A valine on a β-strand sits in the middle of this site, with threonines and glycines nearby and acidic loops around the edge. It belongs to the target, a gamma carbonic anhydrase family protein from Actinomycetota. All structures and outcomes here are computational predictions, so the effects on binding are estimates, not experimental measurements.

Target sequence: MYALGDAVPVIDPTAYVHPDATVIGTVTIGPESTVWPGAVLRGDYGSIVIGARTSVQDGTVIHATEELATVVGDDCTIGHLVHLEGCVVEDGSLIGSGSVVLHRVRVGRGGLVGAGAVVVGDTVVPPGGRALGIPAKVLPGGPDQAGLAAGAAVYVANGKRYRDQLRRID

Starting 72-residue minibinder: SSEEFRRRAMETLIRQLRRRLRRRNPGGDEEENERRVEEFRERLRQADEESGGDTSEAHSRFRNLFVEFMFR

Predicted starting complex, target first:
Amino acid sequence: MYALGDAVPVIDPTAYVHPDATVIGTVTIGPESTVWPGAVLRGDYGSIVIGARTSVQDGTVIHATEELATVVGDDCTIGHLVHLEGCVVEDGSLIGSGSVVLHRVRVGRGGLVGAGAVVVGDTVVPPGGRALGIPAKVLPGGPDQAGLAAGAAVYVANGKRYRDQLRRID
Amino acid sequence: SSEEFRRRAMETLIRQLRRRLRRRNPGGDEEENERRVEEFRERLRQADEESGGDTSEAHSRFRNLFVEFMFR
């Protein structure tokens, strides 16, 4: 983890940040959240806030602007190789692997962004809704909320396993 | 500690709101900006108290307040 001048990451003691993840500057990570190998959270121009029990998975890049913080709520799954910048992702959401979520996007509680989707600026995904495709379209119907919650819980458990059992052998 | 995390999280969010207000309104009223920051500080303090030592609940309330104040 890296401080940038006086900007120091604030990480809850119960959160798990993998040694190969990069966390820089103004980043706050809440209880039982997990940050996985190759993820980059760069809070140099703006702030990044990650809630509780949220996973930020492998290779994901989170950045913010001076005007737009990037805020991720509780119980979220931020899939592999995601790019978040200047958006708000509300509690219980799934951001599918390989997707891009741009400035002033709001993903409502329990929302889904499909894998590989590009959610252009100012898009609003309603609570329990979904956005799919390139450019992403907001569609009727929504994801199974119990399934989303179960998926998020898997990463909370795996974070505890990594904290207890991961060791470097070389 | 959990208490240390909550304190540092609040301080971080307060600093970021102050920076945002100054950048958004470079010729703006500094007294008004500081009044908004002090309102936010008090709202955060109250949220922390009302959460009764539950760090997840407190942090969730801090985050929601931060979003509220950043988009005002």
């Amino acid at each position: 983890m890296y401080a940038l001048g006086d900007a120091v990451p604030v990480i809850d003691p119960t959160a798990y940040v993998h040694p190969d993840a990069t966390v820089i500057g103004t980043v706050t990570i809440g209880p039982e959240s997990t940050v996985w190998p190759g993820a980059v959270l760069r809070g140099d121009y703006g702030s990044i806030v990650i809630g509780a029990r949220t996973s930020v998975q492998d290779g994901t890049v989170i950045h913010a602007t001076e005007e737009l913080a990037t805020v991720v709520g509780d119980d979220c799954t931020i899939g592999h190789l995601v790019h978040l910048e200047g958006c708000v992702v509300e509690d219980g959401s799934l951001i599918g692997s390989g997707s891009v979520v741009l400035h002033r996007v709001r993903v409502g509680r329990g929302g889904l962004v499909g894998a590989g989707a590009v959610v252009v600026g100012d898009t609003v995904v309603p609570p329990g809704g979904r956005a799919l495709g390139i450019p992403a379209k907001v569609l009727p119907g929504g994801p199974d909320q119990a399934g989303l919650a179960a998926g998020a819980a898997v990463y909370v458990a795996n974070g505890k396993r990594y904290r207890d059992q991961l060791r470097r052998i070389d | 500690s959990s208490e240390e995390f909550r304190r540092r999280a609040m301080e971080t969010l307060i600093r970021q709101l102050r920076r945002r207000l100054r950048r958004r309104n470079p010729g703006g009223d500094e007294e008004e900006n500081e009044r908004r920051v002090e309102e936010f500080r008090e709202r955060l303090r109250q949220a922390d108290e009302e959460s009764g030592g539950d760090t997840s609940e407190a942090h969730s309330r801090f985050r929601n307040l931060f979003v509220e104040f950043m988009f005002r």

That valine is the target's Val49. The binder's third helix crosses it with Arg63 and Phe66, while the first helix runs from the target's Val10 loop to its Glu66 loop. Every change is made in the binder, on the best design so far, and each variant is compared with that design.

### Variant 1

In p.Gln16Val + p.Arg20His + p.Ser56Ala, the outgoing Gln16 rests on target Thr26 and Ser47, Arg20 hydrogen-bonds to the backbone of target Glu67, and Ser56 to target Arg53.

The variant ranks higher, and all three changes carry forward. Val16 keeps the Ser47 contact, His20 only grazes Glu67, and Ala56 settles against target Pro31. Shedding exposed polar contacts may lower the cost of displacing water, but no single change can be credited.

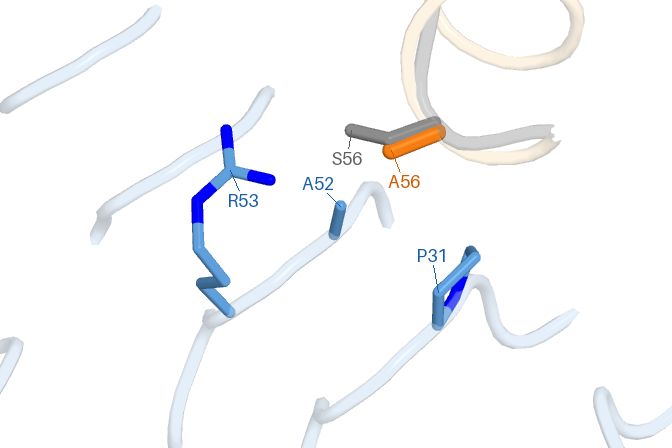
The p.Ser56Ala change, with the old side chain gray, the new one orange, and target Pro31, Ala52 and Arg53 blue. Only one of the repeated predictions is pictured each time, with dashes for its possible hydrogen bonds; the text follows the consensus of the predictions, so the two can differ.

### Variant 2

Next is p.Ala56Met + p.Ser60Asn + p.Arg63Ile. Ala56 touches target Pro31, and Ser60 hydrogen-bonds to target Asp74. Arg63 lies across the target's Val49, Val71 and Gly73 and forms salt bridges with its Asp74 and Asp91.

By the model, this one is far less likely to bind, and it has no reliable placement. Isoleucine cannot pair with the aspartates, which may contribute.

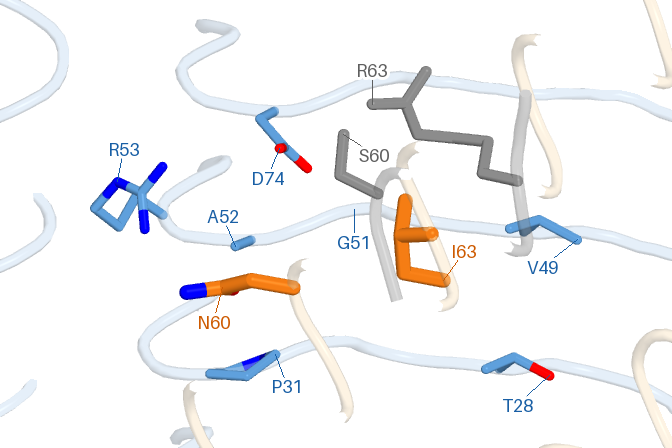
Binder p.Arg63Ile + p.Ser60Asn near target Val49, Arg53 and Asp74.

### Variant 3

With p.Thr55Glu + p.Phe71His, both ends of the third helix change: Thr55 sits against target Pro31, and Phe71 against target Val88.

It ranks far lower, with no trustworthy bound structure. A charge beside proline and a polar ring beside valine could each spoil a nonpolar contact.

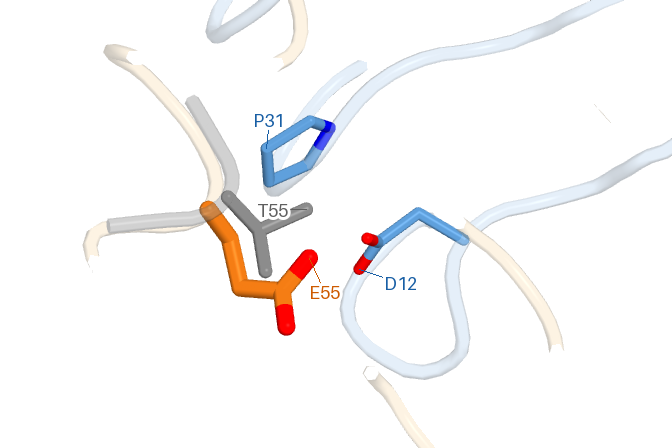
Binder p.Thr55Glu beside target Asp12 and Pro31.

### Variant 4

The pair p.Leu13Phe + p.His20Arg replaces first-helix residues that only brush target Val49 and Glu67, respectively.

The ranking is about level, so neither is kept. Phe13 now leans on Val49, and Arg20 makes a salt bridge and a backbone hydrogen bond with Glu67. Losses elsewhere may offset this, as binder Ser60 releases target Asp74 and binder Phe66 leaves target Val71.

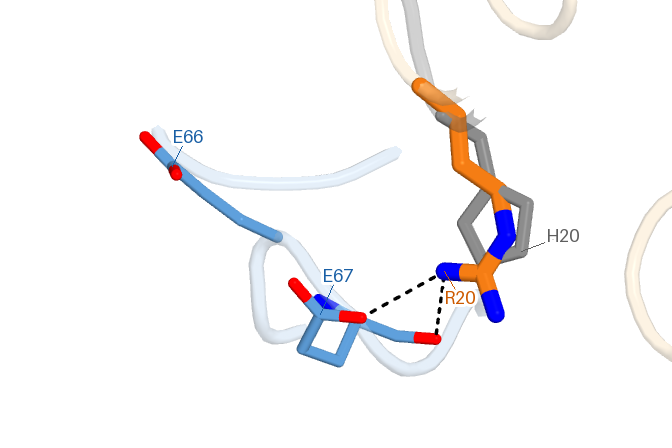
Binder p.His20Arg with target Glu66 and Glu67.

### Variant 5

In p.Leu13Phe + p.His59Phe, both old side chains fit loosely. Leu13 just reaches target Val49, and His59, on the third helix, skims target Thr28, Gly30 and Val49 through Gly51.

This variant ranks higher and becomes the best design so far. Phe13 covers Thr28 and Val49, Phe59 lies on those residues plus Gly30 and Gly51, and binder Phe5 regains contact with Thr28. Glycines leave backbone exposed, which plausibly suits a flat, nonpolar ring. Variant 4 hints that Phe13 is insufficient by itself, though neither change is tested alone.

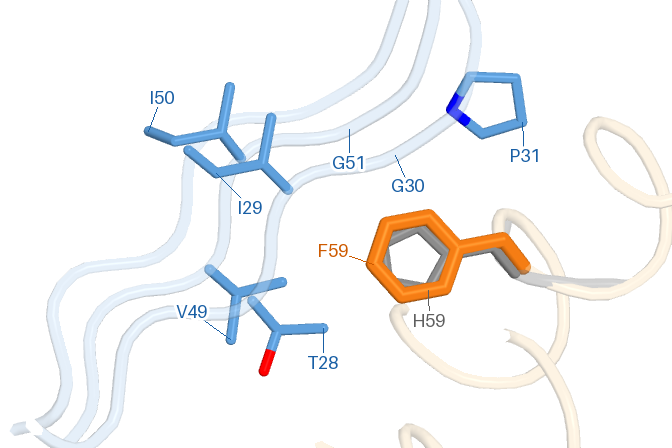
Binder p.His59Phe over target Thr28, Gly30, Val49 and Gly51.

### Variant 6

Consider p.Ser2Lys + p.Arg63Asn + p.Phe66Asp. Ser2 hardly meets target Pro13, Arg63 bridges target Asp74 and Asp91, and Phe66 covers target Val49, Ala69 and Val71.

The model finds binding far less likely and cannot settle on a complex. Removing a positive charge near the aspartates while putting a negative one over the valines is a plausible cause.

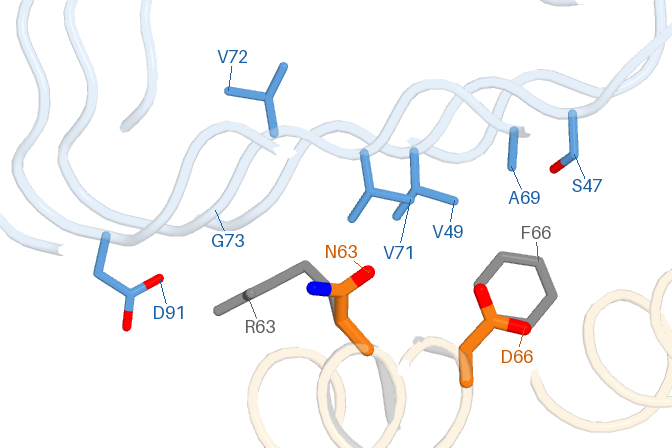
Binder p.Arg63Asn + p.Phe66Asp, overlaid on the earlier design's pose, near target Val49, Val71 and Asp91.

### Variant 7

Here the changes are p.Phe5Leu + p.Phe13Tyr + p.Ser60Asn. Phe5 nestles between the target's Val10–Asp12 and Thr28–Gly30 segments, Phe13 covers target Thr28 and Val49, and Ser60 bonds to target Asp74.

The result ranks far lower, and its position on the target is uncertain. Leucine may underfill the Phe5 site, or the tyrosine hydroxyl may be buried without a partner.

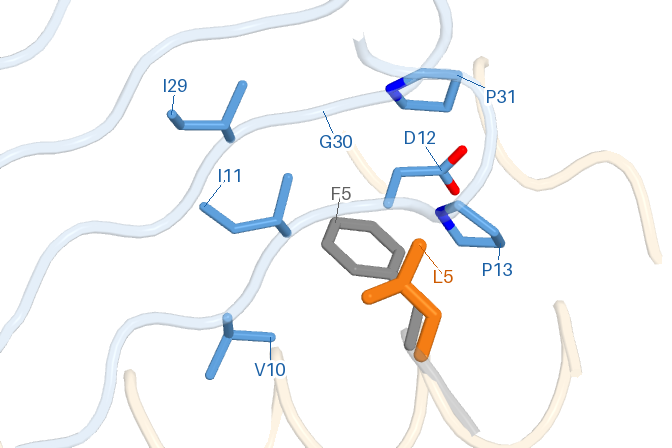
Binder p.Phe5Leu, superimposed on the earlier design's pose, among target Val10, Asp12 and Ile29.

### Variant 8

Before p.Phe13Arg + p.Arg23Trp + p.Phe59Leu, the two phenylalanines share target Thr28 and Val49. Arg23 bonds to the backbone of target Glu66 and pairs with target Glu67.

Binding becomes much less likely by the model, which offers no dependable contacts. Presumably the central patch misses its aromatic cover, the acidic loop misses its positive partner, or both.

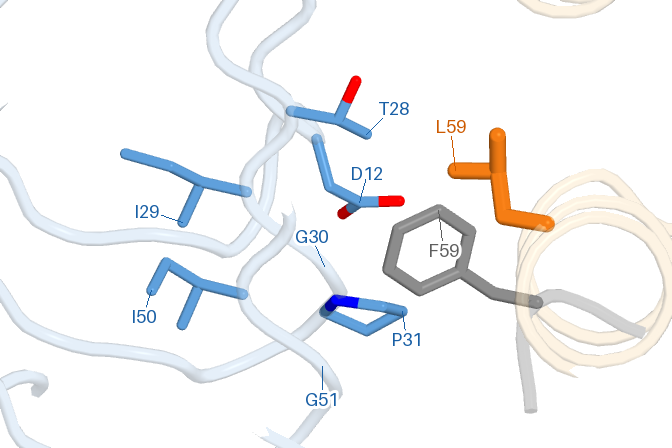
Binder p.Phe59Leu facing target Thr28, Gly30 and Gly51.

### Variant 9

In p.Val16Glu + p.Asn64His, Val16 starts against target Ser47, while Asn64 has no lasting target contact.

The variant ranks about the same and is not adopted. Glu16 hydrogen-bonds to Ser47 and touches target Thr26, and His64 grazes target Glu90 and Asp91. Binder Phe66 shifts from target Ala69 and Val71 toward Ser47, perhaps cancelling any gain.

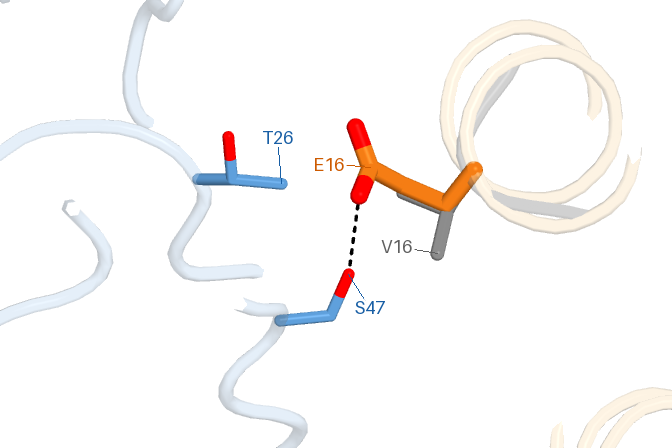
Binder p.Val16Glu next to target Thr26 and Ser47.

### Variant 10

All of p.Phe5His + p.Phe13Tyr + p.His20Asp falls on the first helix. Phe5 lies between target Val10 and Gly30, Phe13 on target Thr28 and Val49, and His20 loosely by target Glu66 and Glu67.

It ranks far lower, without a credible docked arrangement. Both rings become more polar, and Asp20 may repel the glutamates; any of these could be responsible.

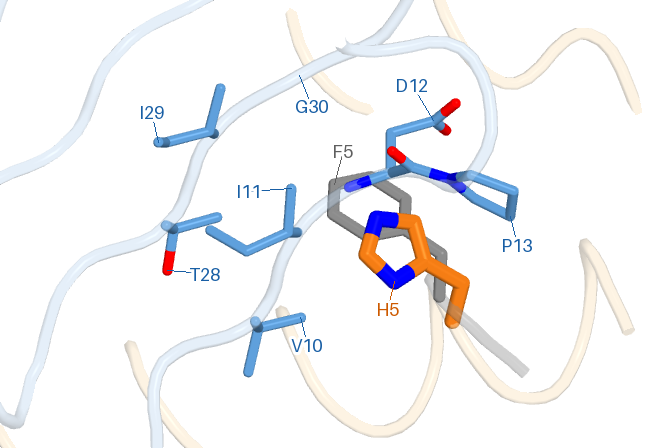
Binder p.Phe5His amid target Val10, Ile11, Asp12 and Gly30.

### Variant 11

The combination p.Phe5Met + p.Arg19Lys replaces the ring spanning target Val10–Asp12 and Thr28–Gly30, along with an arginine that makes no stable target contact.

By the model, it is less likely to bind. Met5 touches target Val10, Ile11 and Pro13 but gives up Asp12 and the Thr28–Gly30 side. Lys19 stays disengaged, so the missing ring is the likelier explanation.

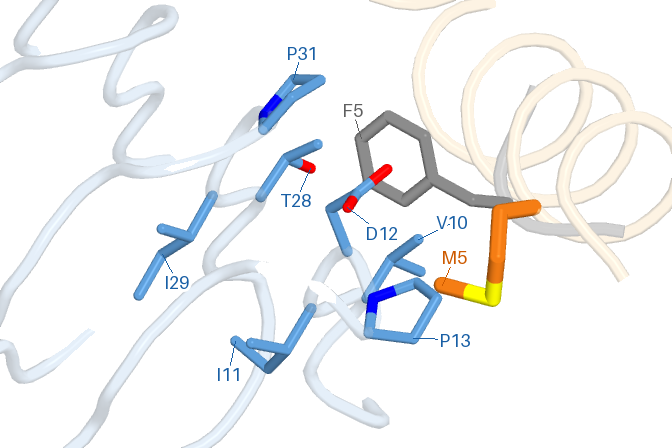
Binder p.Phe5Met with target Val10, Ile11, Pro13 and Thr28.

### Variant 12

Two third-helix rings change in p.Phe59Leu + p.Phe66Asn. Phe59 covers target Thr28, Gly30, Val49 and Gly51, and Phe66 covers target Val49, Ala69 and Val71.

This ranks far below the best design so far. Leu59 retains only Gly51, and Asn66 holds nothing consistently. Binder Phe5, Phe13 and Ser60 also lose contacts, suggesting that the loosening spreads across both helices.

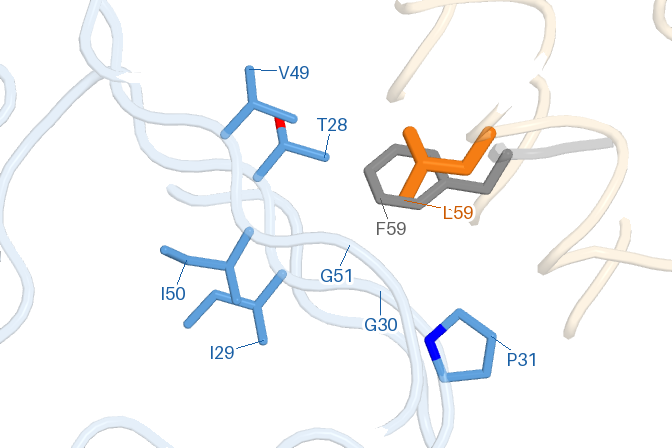
Binder p.Phe59Leu above target Thr28, Gly30, Val49 and Gly51.

### Variant 13

For p.Arg8Val + p.Ala9Pro, the original Arg8 rests on target Val10 and hydrogen-bonds to the backbone of target Pro9. Ala9 lightly touches target Val10 and Thr28.

The model rates it far less likely to bind. Both new residues contact Val10, but the hydrogen bond disappears, and binder Phe5 slides off target Val10–Asp12 toward Pro13. Proline lacks a backbone NH and may distort the helix that positions Phe5.

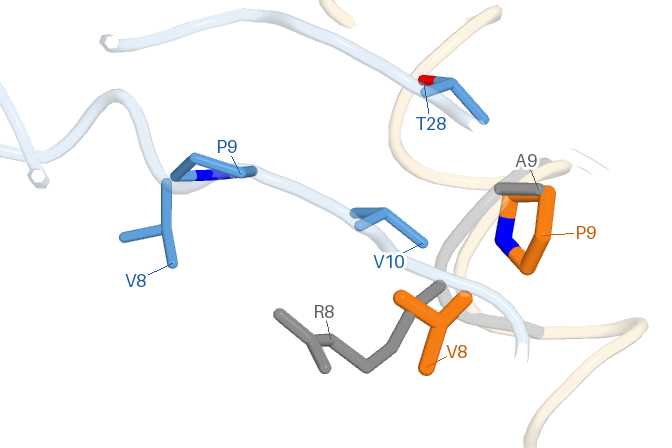
Binder p.Arg8Val + p.Ala9Pro by target Pro9, Val10 and Thr28.

### Variant 14

In p.Ser1Gly + p.Ser60Ala, the N-terminal Ser1 skims target Pro13, and Ser60 makes a hydrogen bond to target Asp74.

The ranking hardly moves, and the best design so far stays. Gly1 and Ala60 only brush those same partners. The lost bond seems dispensable, perhaps because water can replace it.

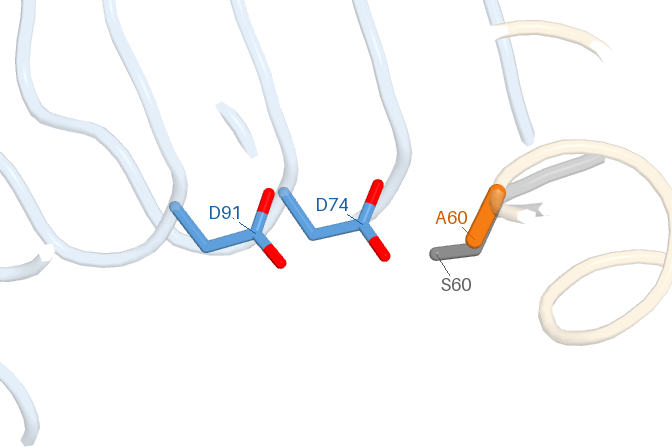
Binder p.Ser60Ala near target Asp74 and Asp91.

### Variant 15

Now take p.Phe5Tyr + p.Arg8Gln + p.Val37Leu. Phe5 spans target Val10–Asp12 and Thr28–Gly30, Arg8 bonds to target Pro9, and Val37, on the second helix, is outside the interface.

The variant ranks lower. Tyr5 hydrogen-bonds to the backbone of target Ile29 but no longer rests on Thr28–Gly30. Gln8 loses the Pro9 bond, and binder Phe13 leaves Thr28. The new bond apparently fails to repay these losses.

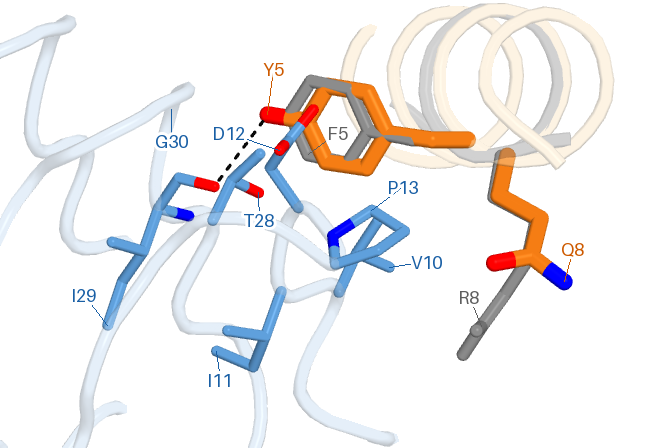
Binder p.Phe5Tyr + p.Arg8Gln with target Val10, Pro13 and Ile29.

### Variant 16

The changes p.Ser60Ala + p.Arg63Gln involve both partners of target Asp74. Arg63 also pairs with target Asp91 and lies along target Val49, Val71 and Gly73.

Binding is less likely, according to the model. Gln63 keeps Val49 and bonds to the backbone of target Val72, but the salt bridges vanish and binder Phe13 loses target Thr28. Since Ala60 is tolerated in variant 14, losing arginine is the probable cause.

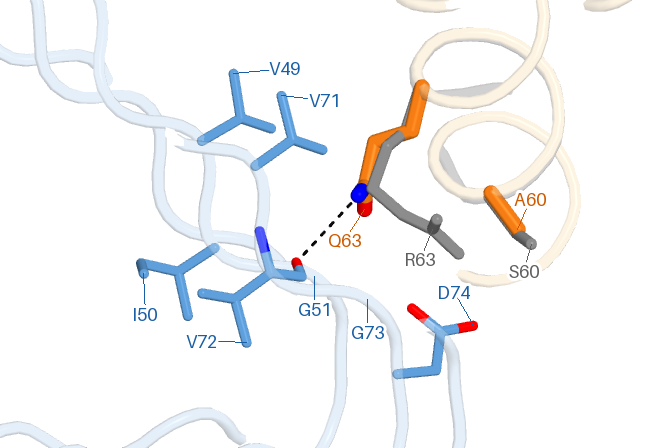
Binder p.Arg63Gln + p.Ser60Ala beside target Val49, Val72 and Asp74.

### Variant 17

Going into p.Val16His + p.Phe59Ser, Val16 touches target Ser47, and Phe59 lies over the patch around target Gly30 and Gly51.

It ranks much lower. His16 gains hydrogen bonds to Ser47 and contact with target Gly46, yet Ser59 scarcely reaches target Gly30 and Pro31, and binder Phe13 slips off target Thr28. Uncovering the center probably outweighs the gains at the rim.

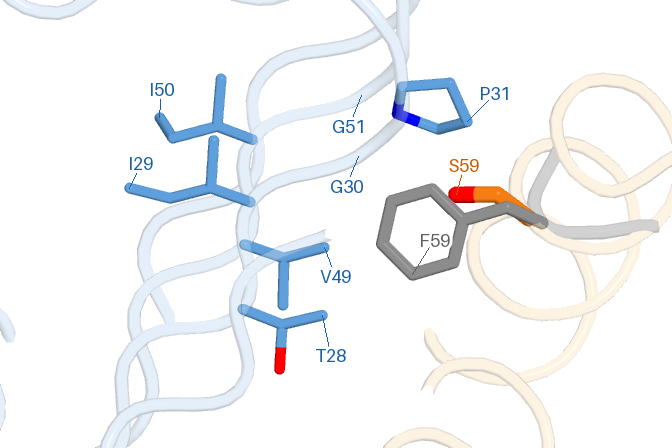
Binder p.Phe59Ser opposite target Gly30, Pro31 and Gly51.

### Variant 18

In p.Phe5His + p.Thr55Trp, Phe5 begins between target Val10 and Gly30, and Thr55 against nearby target Pro31.

The model makes this far less likely to bind and cannot place it with confidence. Histidine may be too polar for that site, or tryptophan too bulky beside Pro31.

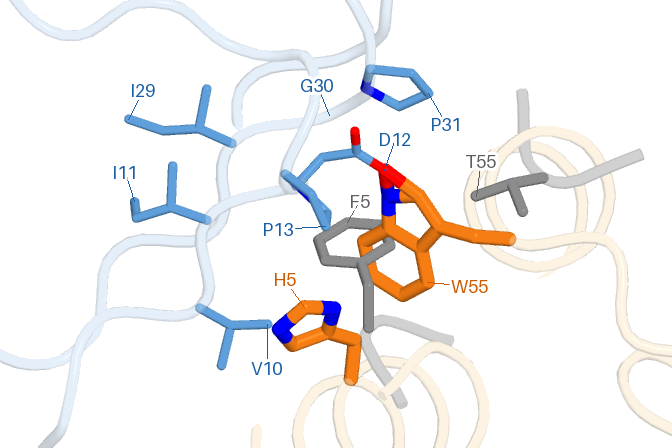
Binder p.Phe5His + p.Thr55Trp around target Val10, Asp12 and Pro31.

### What the predictions favor

The best design overall is variant 5, which ranks higher than the start and has a confidently predicted interface. It carries p.Leu13Phe + p.Gln16Val + p.Arg20His + p.Ser56Ala + p.His59Phe.

Final sequence: SSEEFRRRAMETFIRVLRRHLRRRNPGGDEEENERRVEEFRERLRQADEESGGDTAEAFSRFRNLFVEFMFR

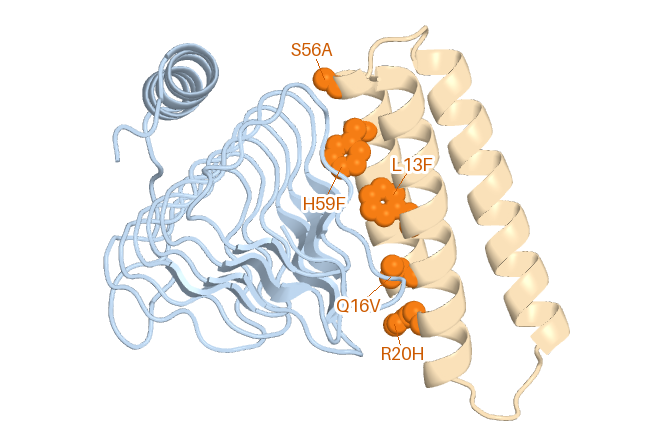
The whole final complex, with the target pale blue, the binder pale orange, and side chains that differ from the start as orange spheres.

The predictions favor a binder face rich in phenylalanine. Phe5 spans the target's Val10–Asp12 and Thr28–Gly30 segments, Phe13 and Phe59 cover its Thr28 and Val49, and Phe59 also lies on the neighboring glycines. Binder Phe66, Val67 and Phe71 extend this nonpolar surface over target Val71 and Val88, while the compact Thr55 meets target Pro31.

Around that core, the models favor arginine, most clearly at binder position 63, facing target Asp74 and Asp91. Binder Arg8 and Arg23 hold loop backbones at either end. Changes always come in groups, so these individual roles are inferences. Binder positions 16 and 20 accept some variety, and position 60 tolerates alanine.

The models argue against smaller or more polar replacements for the phenylalanines, a neutral residue at position 63, and proline within the first helix. Extra hydrogen bonds are not predicted to make up for lost aromatic packing.